# A nanobody against a BLUF domain-containing protein

Target, a BLUF domain-containing protein from Cytophagia: MLYELIYRSTAKPGLTEQDLEDILKTARDFNQANNLTGCLLYHGGQFLQLLEGDFQILLDLYDRIKRDSRHREFLLLHMKETDQRVYTDWTMAFKSLDQNQLGKYSSVTEFTELVTNEKESSMSKELFQAISAALVSG

Starting nanobody: EVQLVESGGGVVQPGGSLRLSCAASGFTISSYSMYWYRQAAGIERELIAIILRDGEPFYVDSVKGRFTISRDNSENTMYLQMNSLRAEDTGLYYCARAEGPGSRPAYWGQGTLVTVSS

Predicted structure:
């Protein structure tokens, strides 16, 4: 069964570029080994991530991610069964966005605007869809 | 040694309820993600629910809203409360534990039979 999961979190104070490179390498290796795909976004000290794959593997990974000390204030926005991947060819796409770059894809100005409201969950999915379309078209 | 023993299965009418138990020994149940699977005749086992190490539960869409996974860490026991049962829920129910975080299930109970029939 194919599922998609979206969460946001706050990067730890003092997160370095090396920390981020380590996160991406680990995510890409794990995702390739487990047929997972997704996208990690960084903006204003906040992470927003989409993951796609098998239900059990996603939730086991989510549990590991939740306990990672490199971020805090974890909030699950979305967990749903889906028919197709948004990021089919990406073990983990990554974008670090300033305000102008984020504005190209969404009306959201800060990831903390995304809360457990059904509307805000829809906005997060739309953001990932817009970024995916730009990656394919580019 | 890791052991899992399911109990609580039985015969129930459609719309009825059952509560399954999974007694664990040889490990601390809250240290692992724990799973409920079911197997209908002629079909492979399917995952239906998971409870994460911090107690957060997740369900496949077909049982969401009807089934509740939980655990009692002091009794080292996991539960599955099944409400609004349907004929399609008939099957052998297994609890399972992963080998480690992010791993496939490696330890299984023998299963408990649930029959939903009018």
């Amino acid at each position: 069964m194919l599922y998609e999961l979206i969460y946001r979190s706050t990067a730890k104070p003092g997160l370095t570029e090396q920390d981020l490179e380590d996160i991406l390498k680990t995510a890409r290796d794990f995702n390739q080994a487990n047929n997972l795909t997704g996208c990690l976004l960084y903006h204003g000290g906040q992470f927003l991530q989409l993951l796609e794959g098998d239900f059990q593997i996603l939730l086991d990974l989510y549990d590991r991610i939740k306990r990672d000390s490199r971020h805090r204030e974890f909030l699950l926005l979305h967990m749903k069964e889906t028919d197709q991947r948004v990021y089919t060819d990406w073990t983990m796409a990554f974008k670090s966005l300033d305000q102008n770059q984020l504005g190209k894809y969404s009306s959201v100005t800060e990831f903390t605007e995304l809360v457990t409201n059904e509307k805000e969950s829809s906005m997060s999915k739309e953001l990932f869809q817009a970024i995916s379309a730009a990656l394919v078209s580019g | 040694e890791v052991q899992l023993v399911e109990s609580g299965g039985g015969v129930v009418q459609p719309g009825g309820s059952l509560r399954l138990s999974c007694a664990a020994s040889g490990f601390t149940i809250s240290s692992y993600s724990m799973y409920w699977y079911r197997q209908a005749a002629g079909i492979e086992r399917e995952l239906i629910a998971i409870i994460l190490r911090d107690g957060e539960p997740f369900y496949v869409d077909s049982v969401k809203g009807r089934f509740t996974i939980s655990r009692d860490n002091s009794e080292n026991t996991m539960y599955l409360q099944m409400n609004s049962l349907r004929a399609e829920d008939t099957g052998l129910y297994y609890c399972a534990r992963a080998e480690g975080p992010g791993s496939r299930p490696a330890y299984w109970g023998q299963g408990t039979l649930v029959t939903v029939s009018s």

The site centers on a target helix bearing hydrophobic F55, L59 and Y62, polar Q56, acidic D60 and D63, and basic K66 and R67. Nearby strands add Y3, L76, M79 and E81. Residues are numbered sequentially along each chain, not by an antibody scheme.

Every structure and every effect of a mutation here is computed, not measured.

## CDR2 and the target helix

Binder R53 forms a salt bridge with target D63 and lies against the similarly charged R67. What does R53D do?

Result: The mutant ranks lower than the start, and its position on the target is uncertain. Aspartate probably turns attraction to D63 into repulsion.

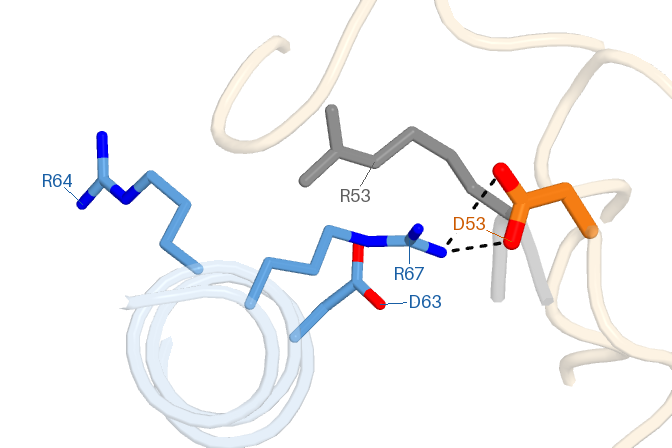
R53D beside target D63, R64 and R67, with the old side chain gray, the new one orange and target residues blue. Only one of the repeated predictions is pictured each time, with dashes for its possible hydrogen bonds; only those that persist from model to model count as bonds in the text.

Binder Y59 only grazes target Y3 and F55. How does Y59N fare?

Result: It comes out far ahead in the prediction and becomes the running best. N59 just brushes target F55, binder D61 gains packing against target E81, and binder S103 loses a backbone hydrogen bond to target Q56. The smaller residue may let D61 settle against the strand, though the contacts hardly explain so large a gain.

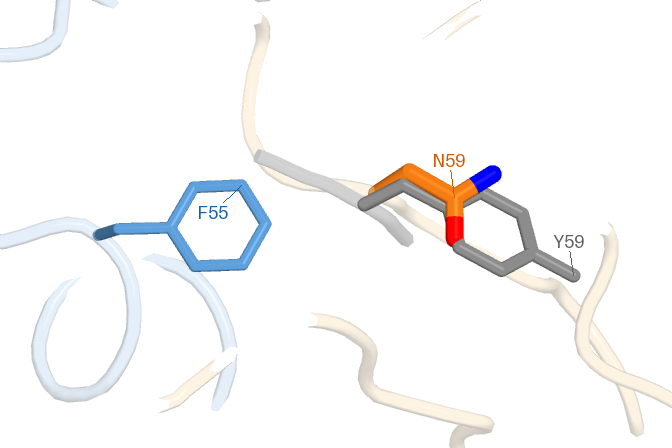
Y59N beside target F55.

Binder I50 rests against target F55, Q56 and L59. Where does I50T rank?

Result: Lower than the running best. Threonine makes only glancing contact with F55 and L59, and is probably too short and polar for this largely hydrophobic patch.

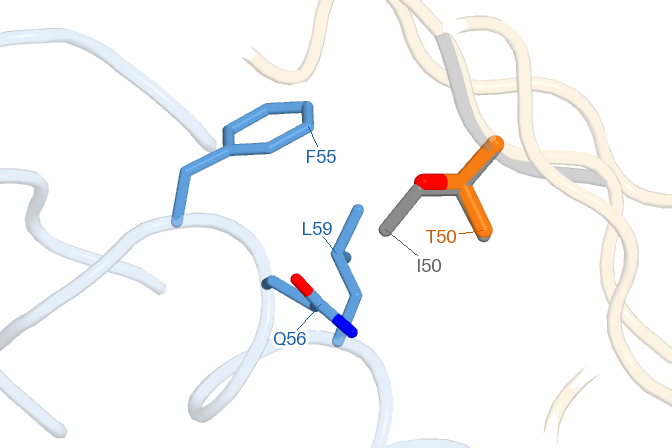
I50T with target F55, Q56 and L59.

## CDR1 and CDR2 across the site

Binder S33, in CDR1, lightly touches target D60 and D63. What follows from S33H?

Result: The mutant falls far behind in the prediction, with no reliable placement. The rigid ring may not fit so close to the helix.

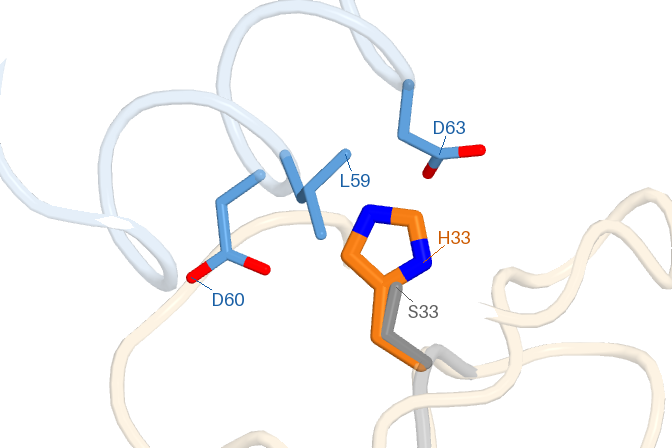
S33H laid onto the earlier design's pose, with target L59, D60 and D63.

Binder F58, in CDR2, spans target L59 on the helix and L76 and M79 on a strand. How does F58N compare?

Result: It ranks far lower, and no dependable complex emerges. A small amide presumably cannot cover the hydrophobic surface that the ring does.

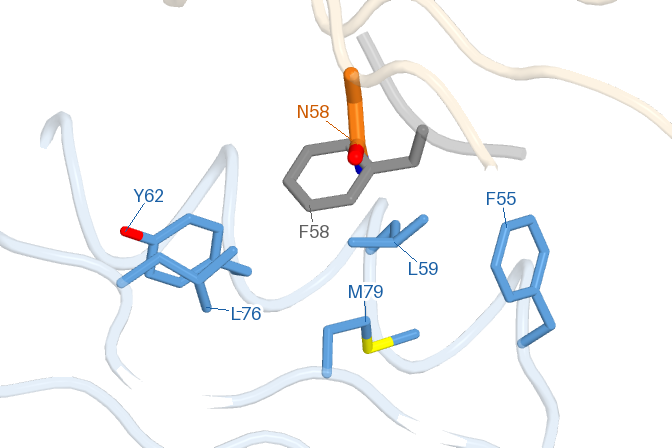
F58N laid onto the earlier design's pose, with target F55, L59, Y62, L76 and M79.

Binder S33 still skims target D60 and D63. What about S33I?

Result: This mutant ranks higher and is carried forward. I33 packs against both aspartates, while binder R53 adds packing and a backbone hydrogen bond to target D63. A branched aliphatic side chain seems to fill a gap that serine leaves open and histidine fits poorly.

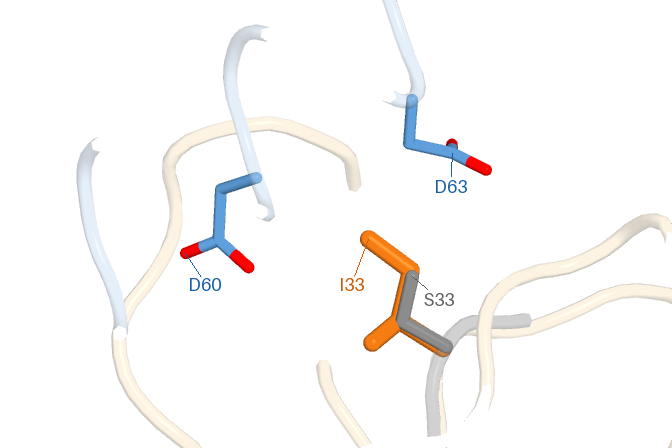
S33I with target D60 and D63.

## The CDR2 and CDR3 loops

Binder R53 engages target D63 and R67, and binder P105, in CDR3, leans on target Q56. What happens with R53W plus P105M?

Result: The pair comes out far behind in the prediction, without a trustworthy pose. Losing the salt bridge would fit the R53D outcome, but P105M may also contribute.

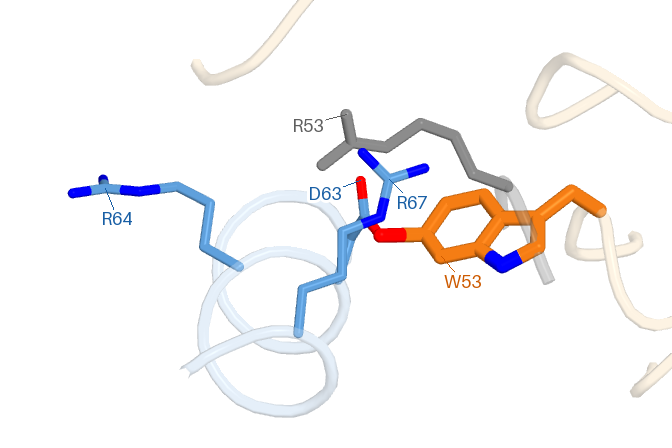
R53W with target D63, R64 and R67.

Binder E56 forms a salt bridge with target K66, while binder F58 covers target L59, Y62, L76 and M79. How do E56R and F58S fare together?

Result: They rank far lower, and the binder's placement is unresolved. Arginine may repel K66, and serine probably gives up hydrophobic packing, but the two effects cannot be separated.

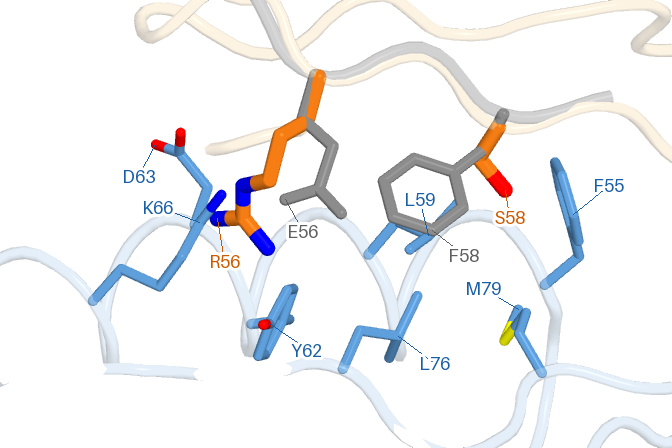
E56R and F58S laid onto the earlier design's pose, with target residues including L59, Y62, K66, L76 and M79.

Binder L52 nestles against target L59, Y62 and D63, whereas binder R104 scarcely reaches target Q56. What do L52Y and R104S do?

Result: The mutant drops far behind in the prediction and has no convincing pose. Tyrosine could crowd the helix, although an effect of R104S on CDR3 is also possible.

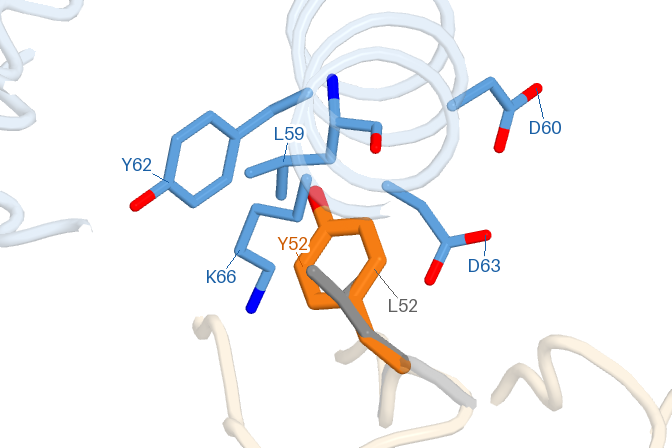
L52Y laid onto the earlier design's pose, with target L59, D60, Y62, D63 and K66.

Binder E99, in CDR3, has no consistent contact with the target. Where does E99T rank?

Result: About level with the running best, so it is not kept. T99 also lacks a steady partner, which may explain the tolerance, and binder V60 picks up contact with target M1 without evident benefit.

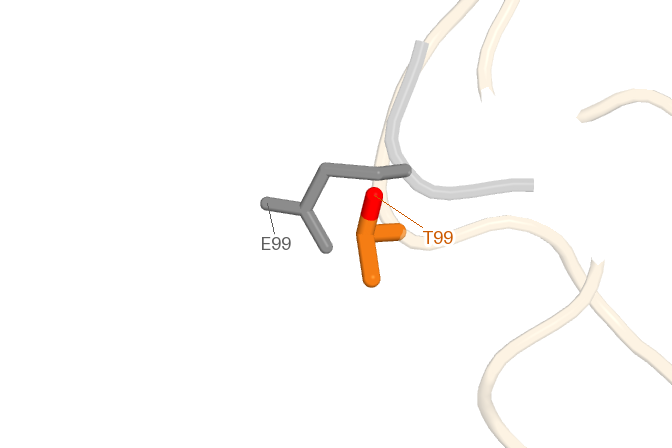
E99T, with no target residue near enough to draw.

Binder I50 contacts target F55, Q56 and L59, and binder L52 contacts target L59, Y62 and D63. What comes of I50L with L52N?

Result: A far lower ranking, with no reliable pose. Altered branching at 50, added polarity at 52, or both may spoil the fit around target L59.

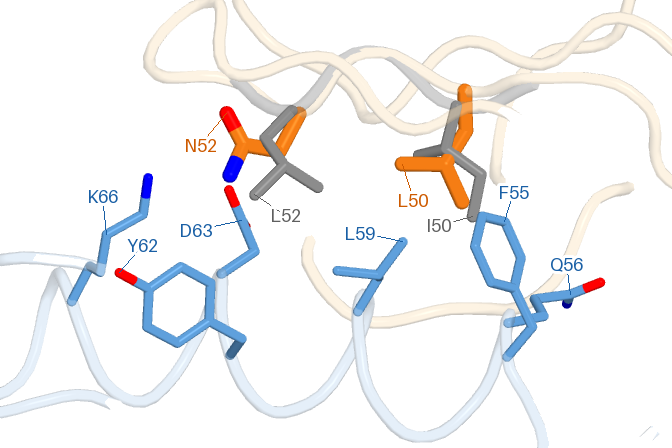
I50L and L52N laid onto the earlier design's pose, with target residues including F55, Q56, L59, Y62 and D63.

## Around target D60, K66 and E81

Binder Y35, in CDR1, lies against target Q56 and hydrogen-bonds to target D60. How does Y35I compare?

Result: The ranking is essentially unchanged, and the running best stands. I35 only grazes Q56, and binder Y37 loses its hydrogen bond to that residue. Binder P101 gains packing against target F30 and D60, perhaps offsetting the losses.

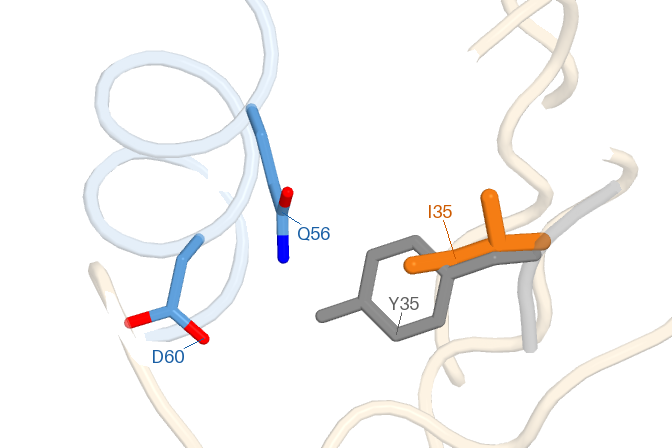
Y35I with target Q56 and D60.

Binder D54, in CDR2, forms a salt bridge with target K66. What does D54N do?

Result: It comes out far behind in the prediction, and the complex is uncertain. Asparagine is close to aspartate in size but neutral, which suggests that the charge facing K66 matters.

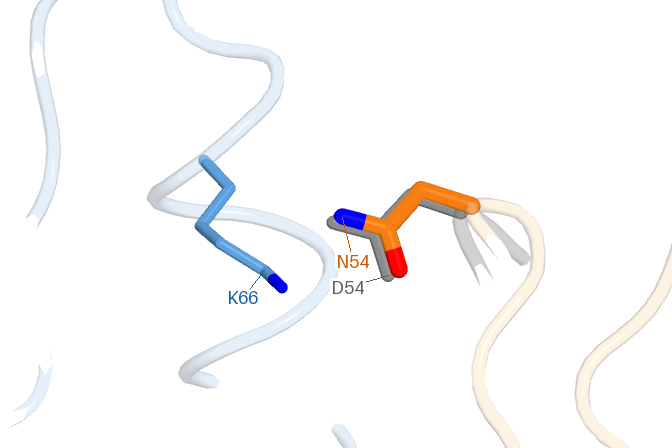
D54N laid onto the earlier design's pose, with target K66.

In CDR1, binder S31 has no lasting target contact, while binder Y35 meets target Q56 and D60. How do S31D and Y35H fare together?

Result: The pair ranks higher, and both join the running best. D31 has no steady partner, and H35 keeps the Q56 packing without the D60 hydrogen bond. Binder G102 and S103 gain backbone hydrogen bonds to target D60 and Q56, respectively, while binder I33 loses its D60 packing and binder Y37 its Q56 bond. The smaller ring may let CDR3 approach, but neither mutation can be credited alone.

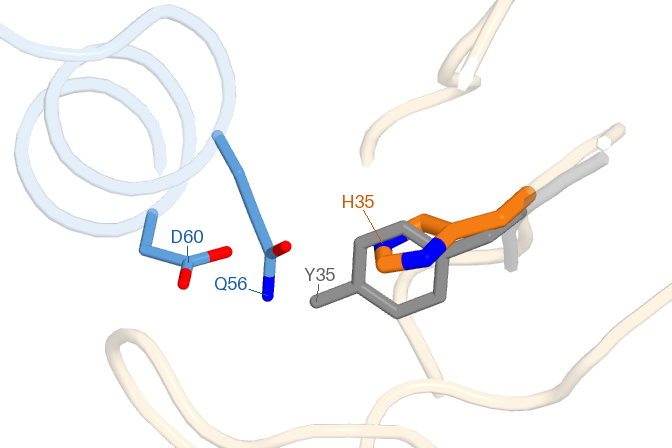
Y35H with target Q56 and D60.

Binder N59, in CDR2, just brushes target F55. What happens on restoring tyrosine with N59Y?

Result: The mutant ranks lower, so N59 stays. Tyrosine also only brushes F55. Binder I33 regains packing against target D60, but binder D61 loses its packing against target E81 and its hydrogen bond to that residue's backbone. As with Y59N, the effect seems indirect, possibly acting through D61.

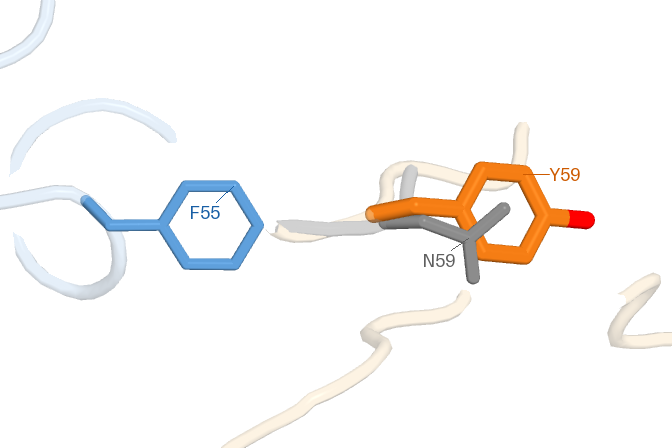
N59Y beside target F55.

Binder G100, in CDR3, makes faint contact with target D60. Where does G100A rank?

Result: It roughly ties with the running best and is not adopted. Alanine touches D60 just as faintly, so the added methyl group appears to matter little.

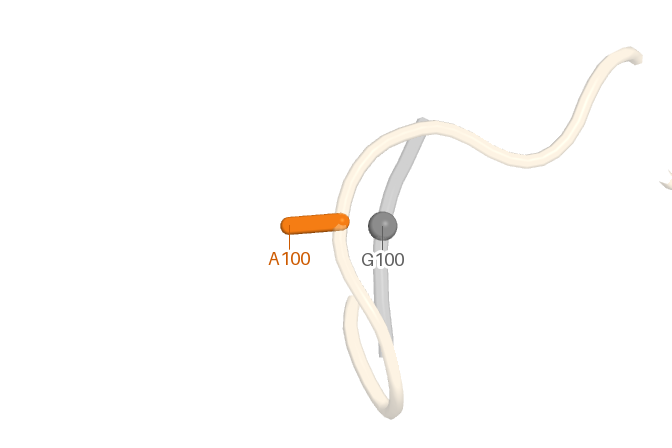
G100A, with no target residue near enough to draw.

## The whole interface

The overall best carries S31D, S33I, Y35H and Y59N. It ranks far higher than the start, and its interface is predicted with confidence.

Its sequence: EVQLVESGGGVVQPGGSLRLSCAASGFTISDYIMHWYRQAAGIERELIAIILRDGEPFNVDSVKGRFTISRDNSENTMYLQMNSLRAEDTGLYYCARAEGPGSRPAYWGQGTLVTVSS

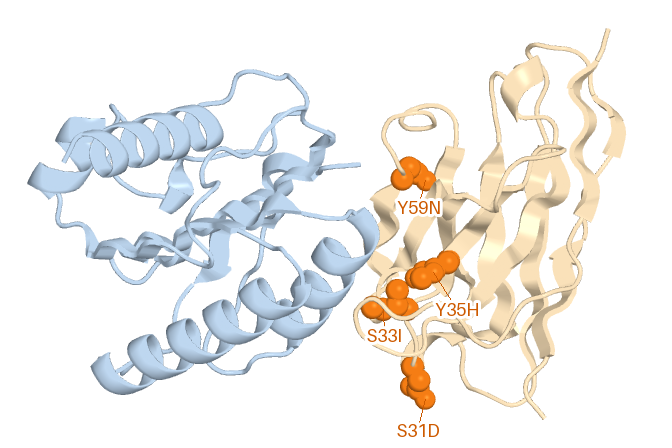
The final complex, with the target pale blue, the binder pale orange and side chains that differ from the start as orange spheres.

The predictions favor a hydrophobic CDR2 center, with aliphatic I50 and L52 against the helix around target L59 and aromatic F58 reaching target L76 and M79. Around it they favor complementary charges: binder R53 facing target D63, and binder D54 and E56 facing target K66. The cases for L52 and E56 are less certain, since each changes only alongside another mutation.

Elsewhere in the binder, the predictions prefer isoleucine at 33, asparagine over tyrosine at 59, and the pair D31 and H35, which comes with CDR3 backbone hydrogen bonds to target Q56 and D60. The mutations tried at 99 and 100 make little difference. The predictions count against small polar residues in the hydrophobic center, histidine at 33, reversing the charge at 53 and removing it at 54.